Sequential mutation of an antibody variable fragment against an HTH lysR-type domain

The target was an HTH lysR-type domain-containing protein from an unclassified *Pseudomonas*.

Target sequence: MKTESIKAVSEEEIRLDTNIFSEIDLNLMVTFLVIYEELNVSRTADKLGVTQPAVSNALVRLRAHFNDVLFERTRGGVKPTPRAEVLCNELKPAMNSIQLVLNRDRFIAHQRSEEAT

Starting antibody, heavy-chain and light-chain variable domains: VH: EVQLQESGPSLVKPSQTLSLTCSVTGDSIEDDLWSWIRKFPGNKLEYMGYIDFFGDKLYHPSLKSRISITRDTSKNQYYLQLNSVTTEDTATYYCASQINGVWGAGTTVTVSS VL: DIVLTQSPATLSVTPGDSVSLSCRASQSVSDYLHWYQQKSHESPRLLIKYAKQSVSGIPSRFSGSGSGTDFTLSINSVETEDFGMYFCQQVGGSSWTFGGGTKLEIK

In silico complex, binder last:
């Protein structure tokens, strides 16, 4: 079996489906990852610069979209579900890649602005 | 399907505590944000507060000194207490699910001597 | 509190007309805006969630648009069962608030 068939499948995976992205606010992915890190609504709100109700409402939307409770209260505090652990492992590299792109473009724009002055 | 039903007194005297129960069927009390909302004479709606997935509460600042929202997961119920009521607290009180957008039928509470 | 201003206060229409109801927020609420219908002697019914998202069991003639501060509920070809009160609710602020409502009535 030649590598050409594997390559063709990989190239087909990158077509954007705008309907999927219109169904959910991508910023909810950032909120999910911060909830995962903090395991606390108040600290998540502080870190994102939003209110506690905004975090709770975001979790409502996340639960609905992923069809899972994602985080649950236990005697030891809040913990992620197995589904949330999988989602975190999948989303972290994707969101990090997006972050790297955004930082590069911001750095370039900043340099141009400083040179004009 | 999620169903909510309010229960409690229809008449409360000024300065007393208003206590209401919301009974929930078709969903676990641990799986939503559970709201108390009231509708005043004149059709104005006021969001009073919620109890969240973890049992944590958030209250409207104007009610914070008088309101308590609690739950009993074994009964699948949550509760409203509003202390020191006045005639201005006369309203129809609703419990509601945030995720499902489902409200109870409402219970009218009159505060009067 | 974030103030939601609904306009018009009353909208008189004939069945079959298409209408738009406005909700304006005093501060941005992003897409954290819901629309409810309340008919006489009934509890509110969720029509549209998060500004634009459909709700199961709601007729497709109801749709929502907008983001930030300006939101619209549209009803294509109003039916006789659609008359009643319509409220918007924001869930983006530190306190959640409702608009004052729009009464949709028969002309």
């Amino acid at each position: 079996m030649k590598t050409e068939s594997i390559k063709a499948v990989s190239e087909e995976e990158i077509r954007l489906d705008t309907n999927i992205f219109s169904e959910i606010d991508l910023n909810l992915m950032v909120t999910f990852l911060v909830i995962y890190e903090e395991l606390n609504v108040s600290r998540t709100a502080d870190k994102l610069g939003v209110t506690q109700p905004a975090v709770s409402n975001a979790l409502v939307r996340l639960r609905a979209h992923f069809n899972d409770v994602l985080f649950e209260r236990t005697r030891g505090g809040v913990k992620p579900t197995p589904r949330a652990e999988v989602l975190c492992n999948e989303l972290k590299p994707a969101m990090n890649s997006i972050q790297l792109v955004l930082n590069r473009d911001r750095f370039i724009a900043h340099q141009r602005s400083e040179e004009a002055t | 399907e999620v169903q909510l039903q309010e229960s409690g007194p229809s008449l409360v005297k000024p300065s007393q505590t208003l206590s209401l129960t919301c009974s929930v069927t078709g969903d676990s009390i641990e799986d939503d944000l559970w709201s108390w909302i009231r509708k005043f004479p004149g059709n104005k709606l006021e969001y009073m507060g919620y109890i969240d997935f973890f049992g944590d509460k958030l209250y409207h600042p104007s009610l914070k000194s008088r309101i308590s929202i609690t739950r009993d997961t074994s009964k699948n119920q949550y509760y409203l207490q509003l202390n020191s009521v006045t005639t201005e607290d006369t309203a129809t009180y609703y419990c509601a699910s945030q995720i499902n957008g489902v409200w109870g039928a409402g219970t009218t509470v009159t505060v009067s001597s | 509190d974030i103030v939601l201003t609904q306009s018009p206060a009353t909208l008189s229409v004939t069945p079959g007309d298409s209408v738009s109801l406005s909700c304006r927020a005093s501060q941005s609420v992003s897409d954290y805006l819901h629309w409810y219908q309340q008919k006489s002697h009934e509890s509110p019914r969720l029509l549209i969630k998060y500004a634009k998202q459909s709700v199961s069991g709601i007729p497709s003639r109801f749709s929502g648009s907008g983001s930030g501060t300006d939101f619209t509920l549209s009803i294509n070809s109003v039916e006789t069962e659609d008359f009643g009160m319509y409220f918007c609710q924001q869930v983006g602020g530190s306190s959640w608030t409702f608009g004052g409502g729009t009464k949709l009535e028969i002309k």

All structures and binding outcomes described here were computed by a model, and none was measured in an experiment. Residues are numbered sequentially along each chain.

The first mutant combined heavy-chain F53Y, heavy-chain Q98K and light-chain G93S. In the starting antibody, F53, in the second heavy-chain CDR, packed against target L59, V60 and R63. Q98, in the third, had no steady contact, and light-chain G93 only grazed T51 and P53. The interaction between the target and the triple mutant was predicted to suffer, so the starting antibody remained the running best. None of the three new side chains could be placed with confidence. One possible factor is that tyrosine brought a polar hydroxyl to a largely greasy contact, but the mutations were not separated.

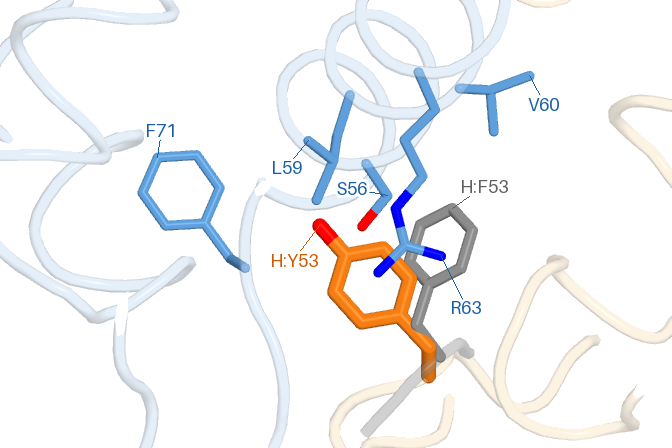
Heavy-chain F53Y laid onto the earlier design's pose, with the old side chain in gray, the new one in orange and target residues S56, L59, V60, R63 and F71 in blue. Only one of the repeated predictions is pictured each time, with dashes for its possible hydrogen bonds; the text counts only contacts that most of the models share.

The next mutant paired heavy-chain F54H with light-chain Y50F. F54, in the second heavy-chain CDR, packed against target V41, L59, F71, E72, R73 and V78, and its backbone hydrogen-bonded to R73. Light-chain Y50, in the second light-chain CDR, packed on R61. Together, F54H and Y50F were predicted to weaken binding to the target, and neither was kept. Neither new residue had a reliable placement. Histidine is more polar than phenylalanine and probably suited the hydrophobic part of this pocket less well, though the share of Y50F is unknown.

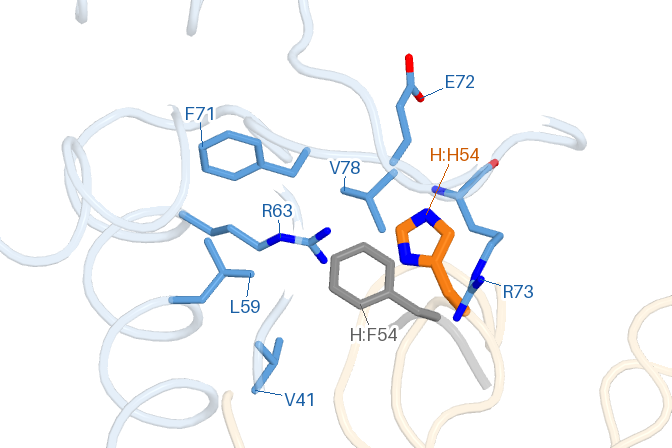
Heavy-chain F54H laid onto the earlier design's pose, with target residues V41, L59, R63, F71, E72, R73 and V78.

Heavy-chain D56Y was then tested alone. D56, also in the second heavy-chain CDR, formed a salt bridge with target R73. The mutant's grip on the target was predicted to be looser than before, and D56 was retained. The model gave no dependable position for Y56. Tyrosine carries no negative charge to pair with R73, which may explain the loss.

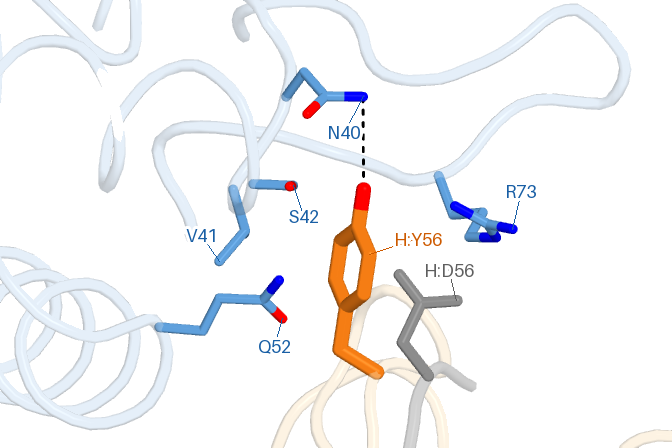
Heavy-chain D56Y near target residues N40, V41, S42, Q52 and R73.

Another mutant joined heavy-chain D32E to light-chain Y50Q. D32, in the first heavy-chain CDR, made only marginal contact with target R63, whereas light-chain Y50 packed on R61. The interaction between the target and this double mutant was expected to suffer, and the running best was unchanged. Both replacements were left without a trustworthy pose. Glutamine lacks the aromatic ring that tyrosine offered R61, a plausible contributor that the pairing with D32E leaves unproven.

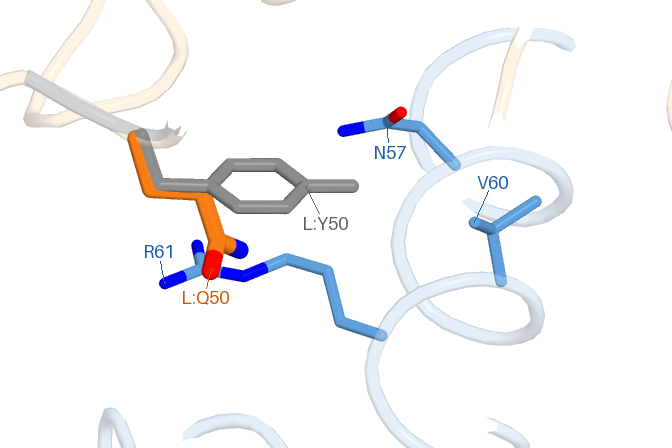
Light-chain Y50Q laid onto the earlier design's pose, with target residues N57, V60 and R61.

Three mutations followed together: heavy-chain D56I, light-chain Y32N and light-chain V91A. D56 held its salt bridge with target R73, while Y32 and V91, in the first and third light-chain CDRs, both packed on N57. The combination was predicted to weaken binding to the target and was discarded. No new side chain was confidently placed. All three changes removed charge or bulk from a contact, so the loss is understandable but cannot be divided among them.

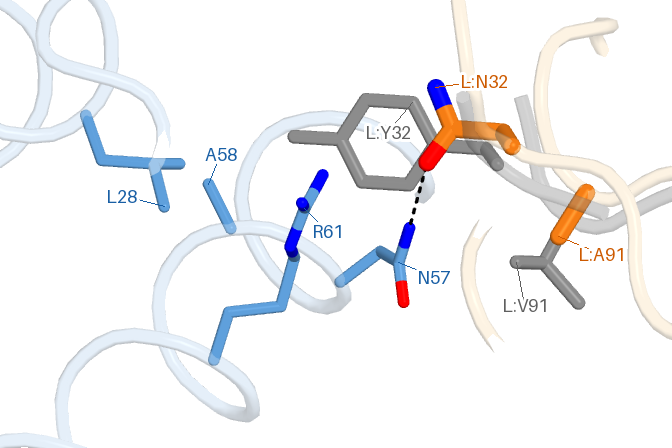
Light-chain Y32N and V91A near target residues L28, N57, A58 and R61.

Heavy-chain Y50N was made alone. Y50, in the second heavy-chain CDR, hydrogen-bonded to target S56. The Y50N mutant's modelled grip on the target was looser than before, and Y50 stayed. N50 had no well-defined placement. Asparagine is polar but much smaller than tyrosine, so it may not have filled the same space beside S56.

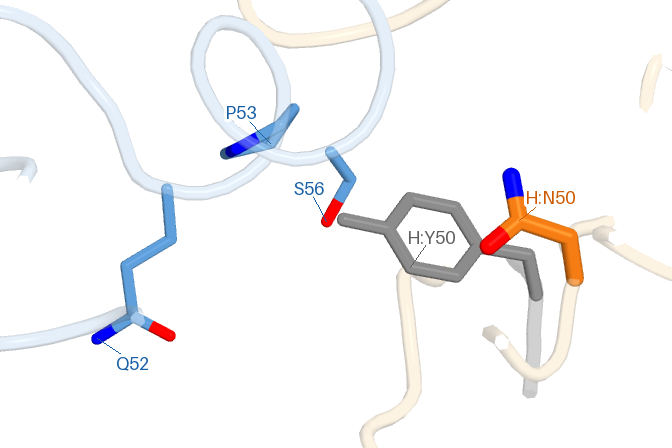
Heavy-chain Y50N near target residues Q52, P53 and S56.

Heavy-chain I99W changed a residue in the third heavy-chain CDR that packed on target V60. The interaction between the target and the I99W mutant was predicted to suffer, leaving the starting antibody as the running best. The pose of W99 was uncertain. Tryptophan is much larger than isoleucine and was perhaps too bulky for this spot.

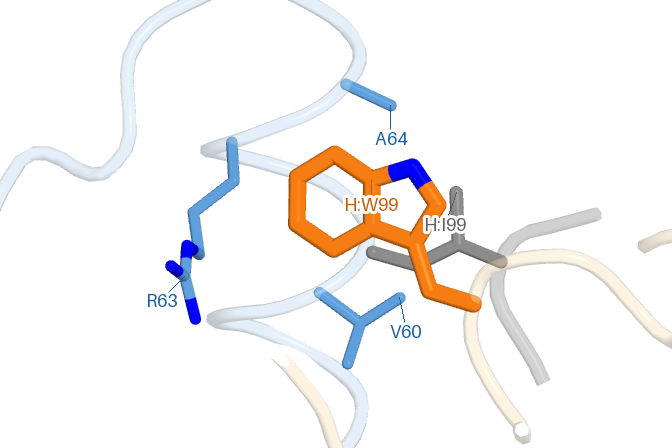
Heavy-chain I99W near target residues V60, R63 and A64.

The following mutant carried heavy-chain K57T, heavy-chain L58M and light-chain Y32E. K57 had no steady contact, its neighbor L58 packed on target P53, and light-chain Y32 packed on N57. The three mutations together were predicted to strengthen binding to the target, and this mutant became the running best. T57 still lacked a steady contact and M58 still packed on P53, but E32 hydrogen-bonded to N57 and formed a salt bridge with R61. Heavy-chain Y50 now packed on S56, while light-chain V91 lost its packing on N57. The new negative charge opposite R61 is a likely source of the gain, although no mutation was isolated.

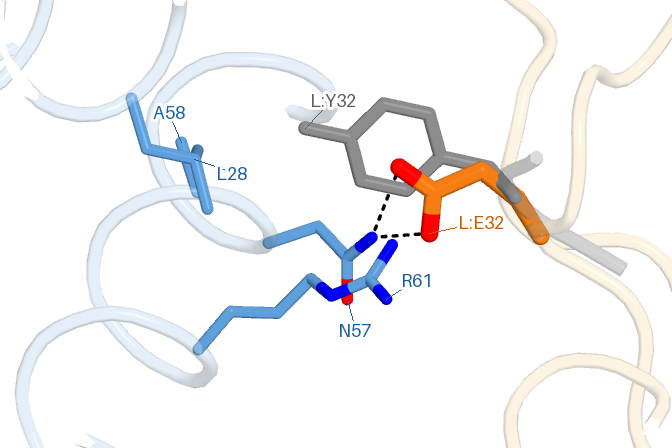
Light-chain Y32E near target residues L28, N57, A58 and R61.

Heavy-chain D31S, F54W and D56A were introduced next. In the new running best, D31 only skimmed target R63 and V69, F54 filled its pocket of V41, L59, F71, E72, R73 and V78, and D56 now merely brushed R73. The triple mutant's grip on the target was predicted to be much looser than before, and it was not carried forward. None of the new residues was placed reliably. Tryptophan may have been too large for the space occupied by F54, but two acidic residues were lost at the same time.

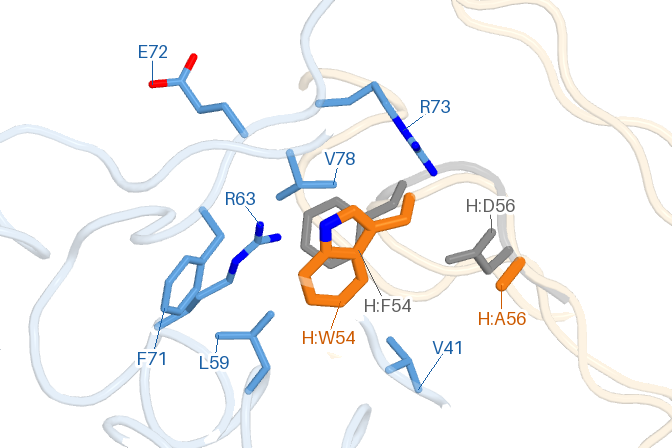
Heavy-chain F54W and D56A near target residues V41, L59, R63, F71, E72, R73 and V78.

Heavy-chain M58F and I99V were then combined. M58 packed on target P53, and I99 packed on V60. The interaction between the target and the double mutant was predicted to benefit greatly, and it became the running best. F58 and V99 kept the same partners, and the backbone of heavy-chain T57 gained a hydrogen bond to Q52. An aromatic ring against proline is a favorable pairing and may have helped, but the contribution of I99V was not separated.

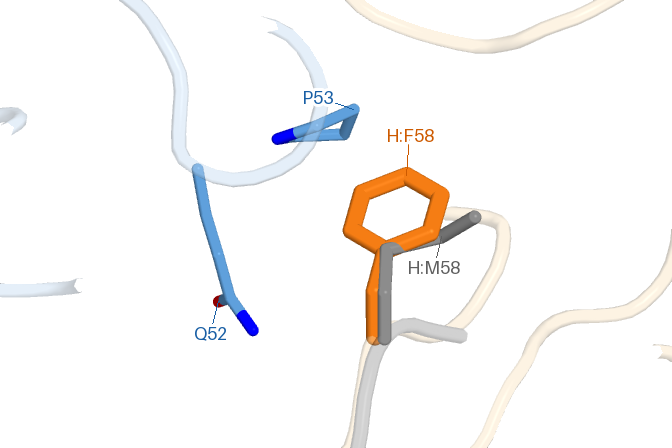
Heavy-chain M58F near target residues Q52 and P53.

In the light chain, D31Y, E32Q and S94K were made together. D31 formed a salt bridge with target R61, E32 bound both N57 and R61, and S94, in the third light-chain CDR, packed on T51. This set was predicted to weaken binding to the target severely, and the running best stood. All three replacements lacked a confident position. The mutations removed two negative charges near R61 and added a positive one, a probable but undivided cause.

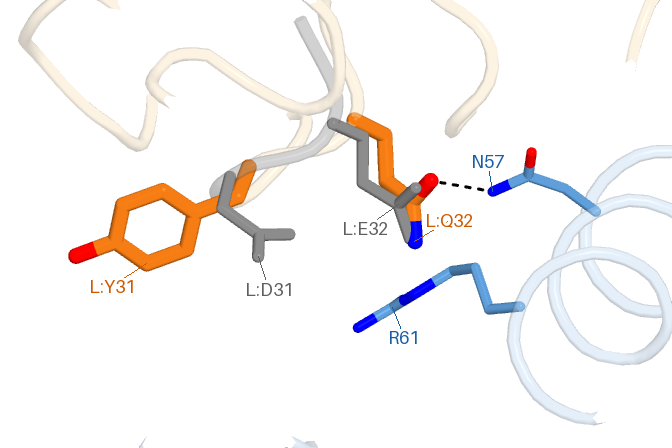
Light-chain D31Y and E32Q near target residues N57 and R61.

Light-chain Y50W was tested alone. In the running best, Y50 hydrogen-bonded to target N57 and packed on R61. The Y50W mutant's grip on the target was predicted to be tighter than before, and W50 was carried forward. It packed on both N57 and R61. Light-chain V91 regained its packing on N57 and added a backbone hydrogen bond to it, and W96 also reached N57. The larger aromatic surface of tryptophan probably accounts for part of the gain.

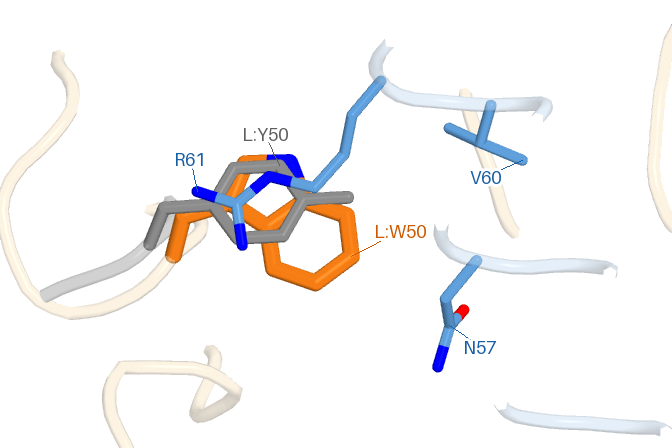
Light-chain Y50W near target residues N57, V60 and R61.

Heavy-chain F53Y returned, now with light-chain D31S and E32F. F53 packed on target L59, V60 and R63, D31 held its salt bridge with R61, and E32 hydrogen-bonded to N57. The interaction between the target and this mutant was predicted to suffer badly, and the running best was kept. None of the new side chains settled into a dependable pose. Both light-chain acids were gone, so lost charge near R61 is a reasonable suspect, with F53Y a possible contributor.

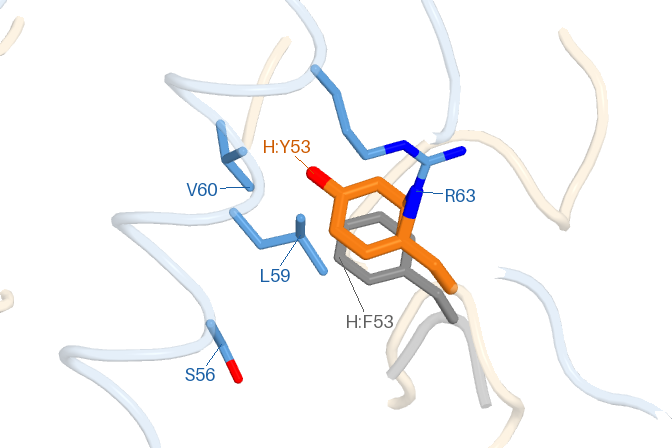
Heavy-chain F53Y near target residues S56, L59, V60 and R63.

Heavy-chain V99I was paired with light-chain D31A. V99 packed on target V60, and D31 formed the salt bridge with R61. The pair was predicted to weaken binding to the target, and neither mutation was adopted. I99 still packed on V60, but A31 scarcely reached R61. E32 turned to a salt bridge with R61 at the expense of its hydrogen bond to N57, and V91 lost its packing there. Alanine's lack of charge is the simpler explanation, though V99I cannot be excluded.

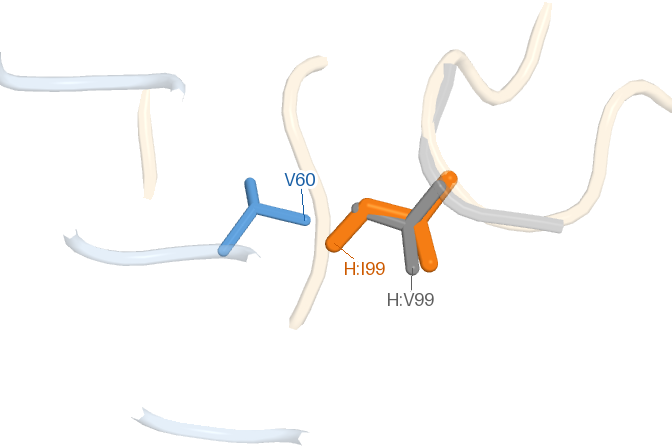
Heavy-chain V99I near target residue V60.

Light-chain D31I and E32Q were tried as a pair, replacing the salt bridge to target R61 and the hydrogen bond to N57. The double mutant's grip on the target was predicted to be far looser than before, and both acids were retained. I31 and Q32 made only slight contact with R61 and N57, respectively. Neither carries a negative charge, which probably left R61 poorly matched.

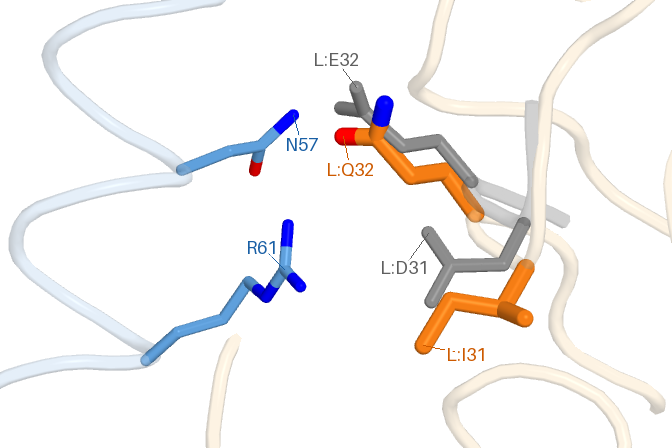
Light-chain D31I and E32Q near target residues N57 and R61.

Heavy-chain Y50W and F58V were joined by light-chain E32S. Y50 hydrogen-bonded to and packed on target S56, F58 packed on P53, and E32 hydrogen-bonded to N57. The interaction between the target and the triple mutant was predicted to suffer badly, and the running best did not change. W50 packed on P53 instead of S56, V58 stayed on P53, S32 had no steady contact, and the backbone hydrogen bond from T57 to Q52 disappeared. Serine is short and uncharged, so it probably replaced E32 poorly, but the three effects are inseparable.

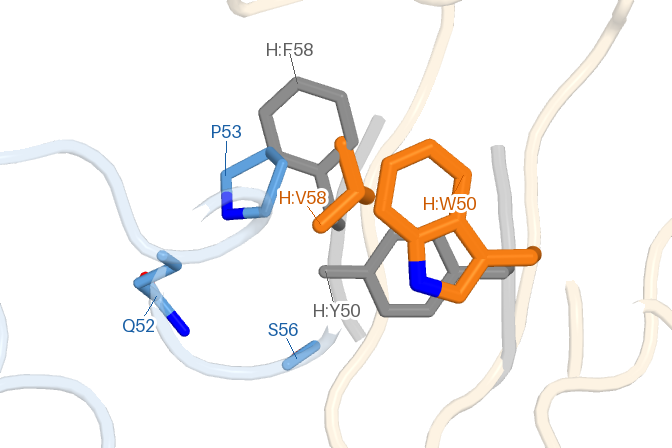
Heavy-chain Y50W and F58V near target residues Q52, P53 and S56.

Heavy-chain V99I was also combined with light-chain D31N and W50Y. V99 packed on target V60, D31 formed its salt bridge with R61, and W50 packed on N57 and R61. These mutations together were predicted to weaken binding to the target severely, and none was kept. I99 held V60, N31 kept only a hydrogen bond to R61, and Y50 hydrogen-bonded to N57 and packed on R61. E32 gained a salt bridge with R61, but V91 and W96 lost their contacts with N57. The smaller ring at position 50 and the missing charge at 31 may both have contributed.

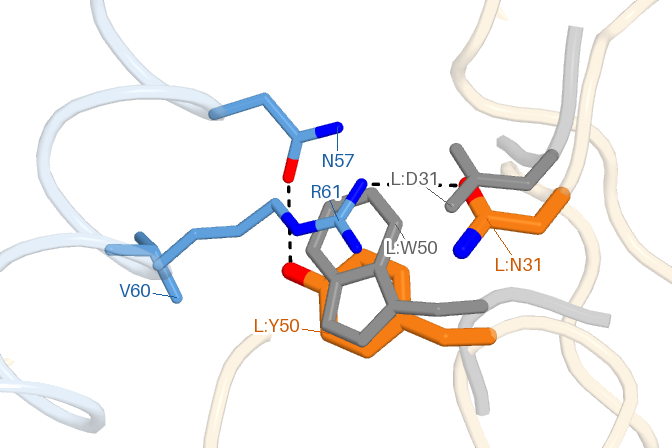
Light-chain D31N and W50Y near target residues N57, V60 and R61.

The overall best was therefore the mutant completed by light-chain Y50W, which also carried heavy-chain K57T, L58F and I99V and light-chain Y32E. It was predicted to bind far better than the starting antibody.

Final sequence, heavy-chain and light-chain variable domains: VH: EVQLQESGPSLVKPSQTLSLTCSVTGDSIEDDLWSWIRKFPGNKLEYMGYIDFFGDTFYHPSLKSRISITRDTSKNQYYLQLNSVTTEDTATYYCASQVNGVWGAGTTVTVSS VL: DIVLTQSPATLSVTPGDSVSLSCRASQSVSDELHWYQQKSHESPRLLIKWAKQSVSGIPSRFSGSGSGTDFTLSINSVETEDFGMYFCQQVGGSSWTFGGGTKLEIK

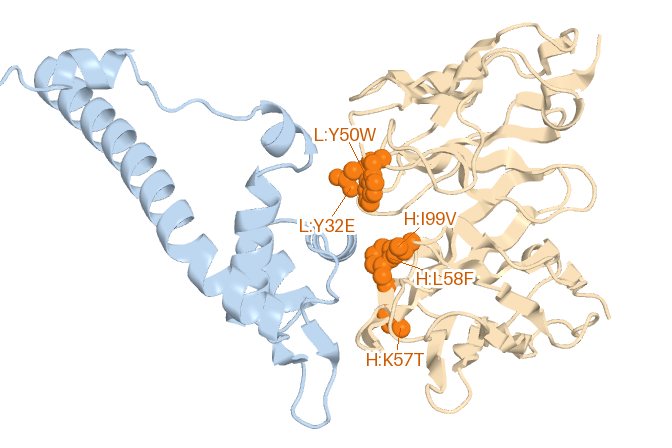
The whole final complex, with the target in pale blue, the antibody in pale orange and the side chains that differ from the start as orange spheres.

For this target, the predictions favored a heavy chain that presents hydrophobic and aromatic side chains and a light chain that presents acids beside a large aromatic. Heavy-chain F54 sat in the pocket around target L59, F71 and V78, and neither histidine nor tryptophan was favored there, though each was tested with other changes. Phenylalanine at 53 also seemed preferable to tyrosine, with the same reservation. Heavy-chain Y50 suited S56, and the loss with asparagine was seen in isolation. Phenylalanine at 58 appeared to suit P53, and a small aliphatic residue at 99 suited V60, where tryptophan alone was unfavorable; the choice between valine and isoleucine remains unsettled. Heavy-chain D56 is less clear: replacing it with tyrosine alone was harmful at the start, yet its contact with R73 had faded in later designs.

On the light chain, tryptophan at 50 was the best-supported choice, packing on N57 and R61. Acids at 31 and 32 matched the positive charge of R61 and the polar N57, and every later mutant that lost one or both was predicted to be worse, although always alongside another mutation. The predictions therefore advise against neutral replacements at these two positions, added positive charge near R61, and oversized side chains facing V60.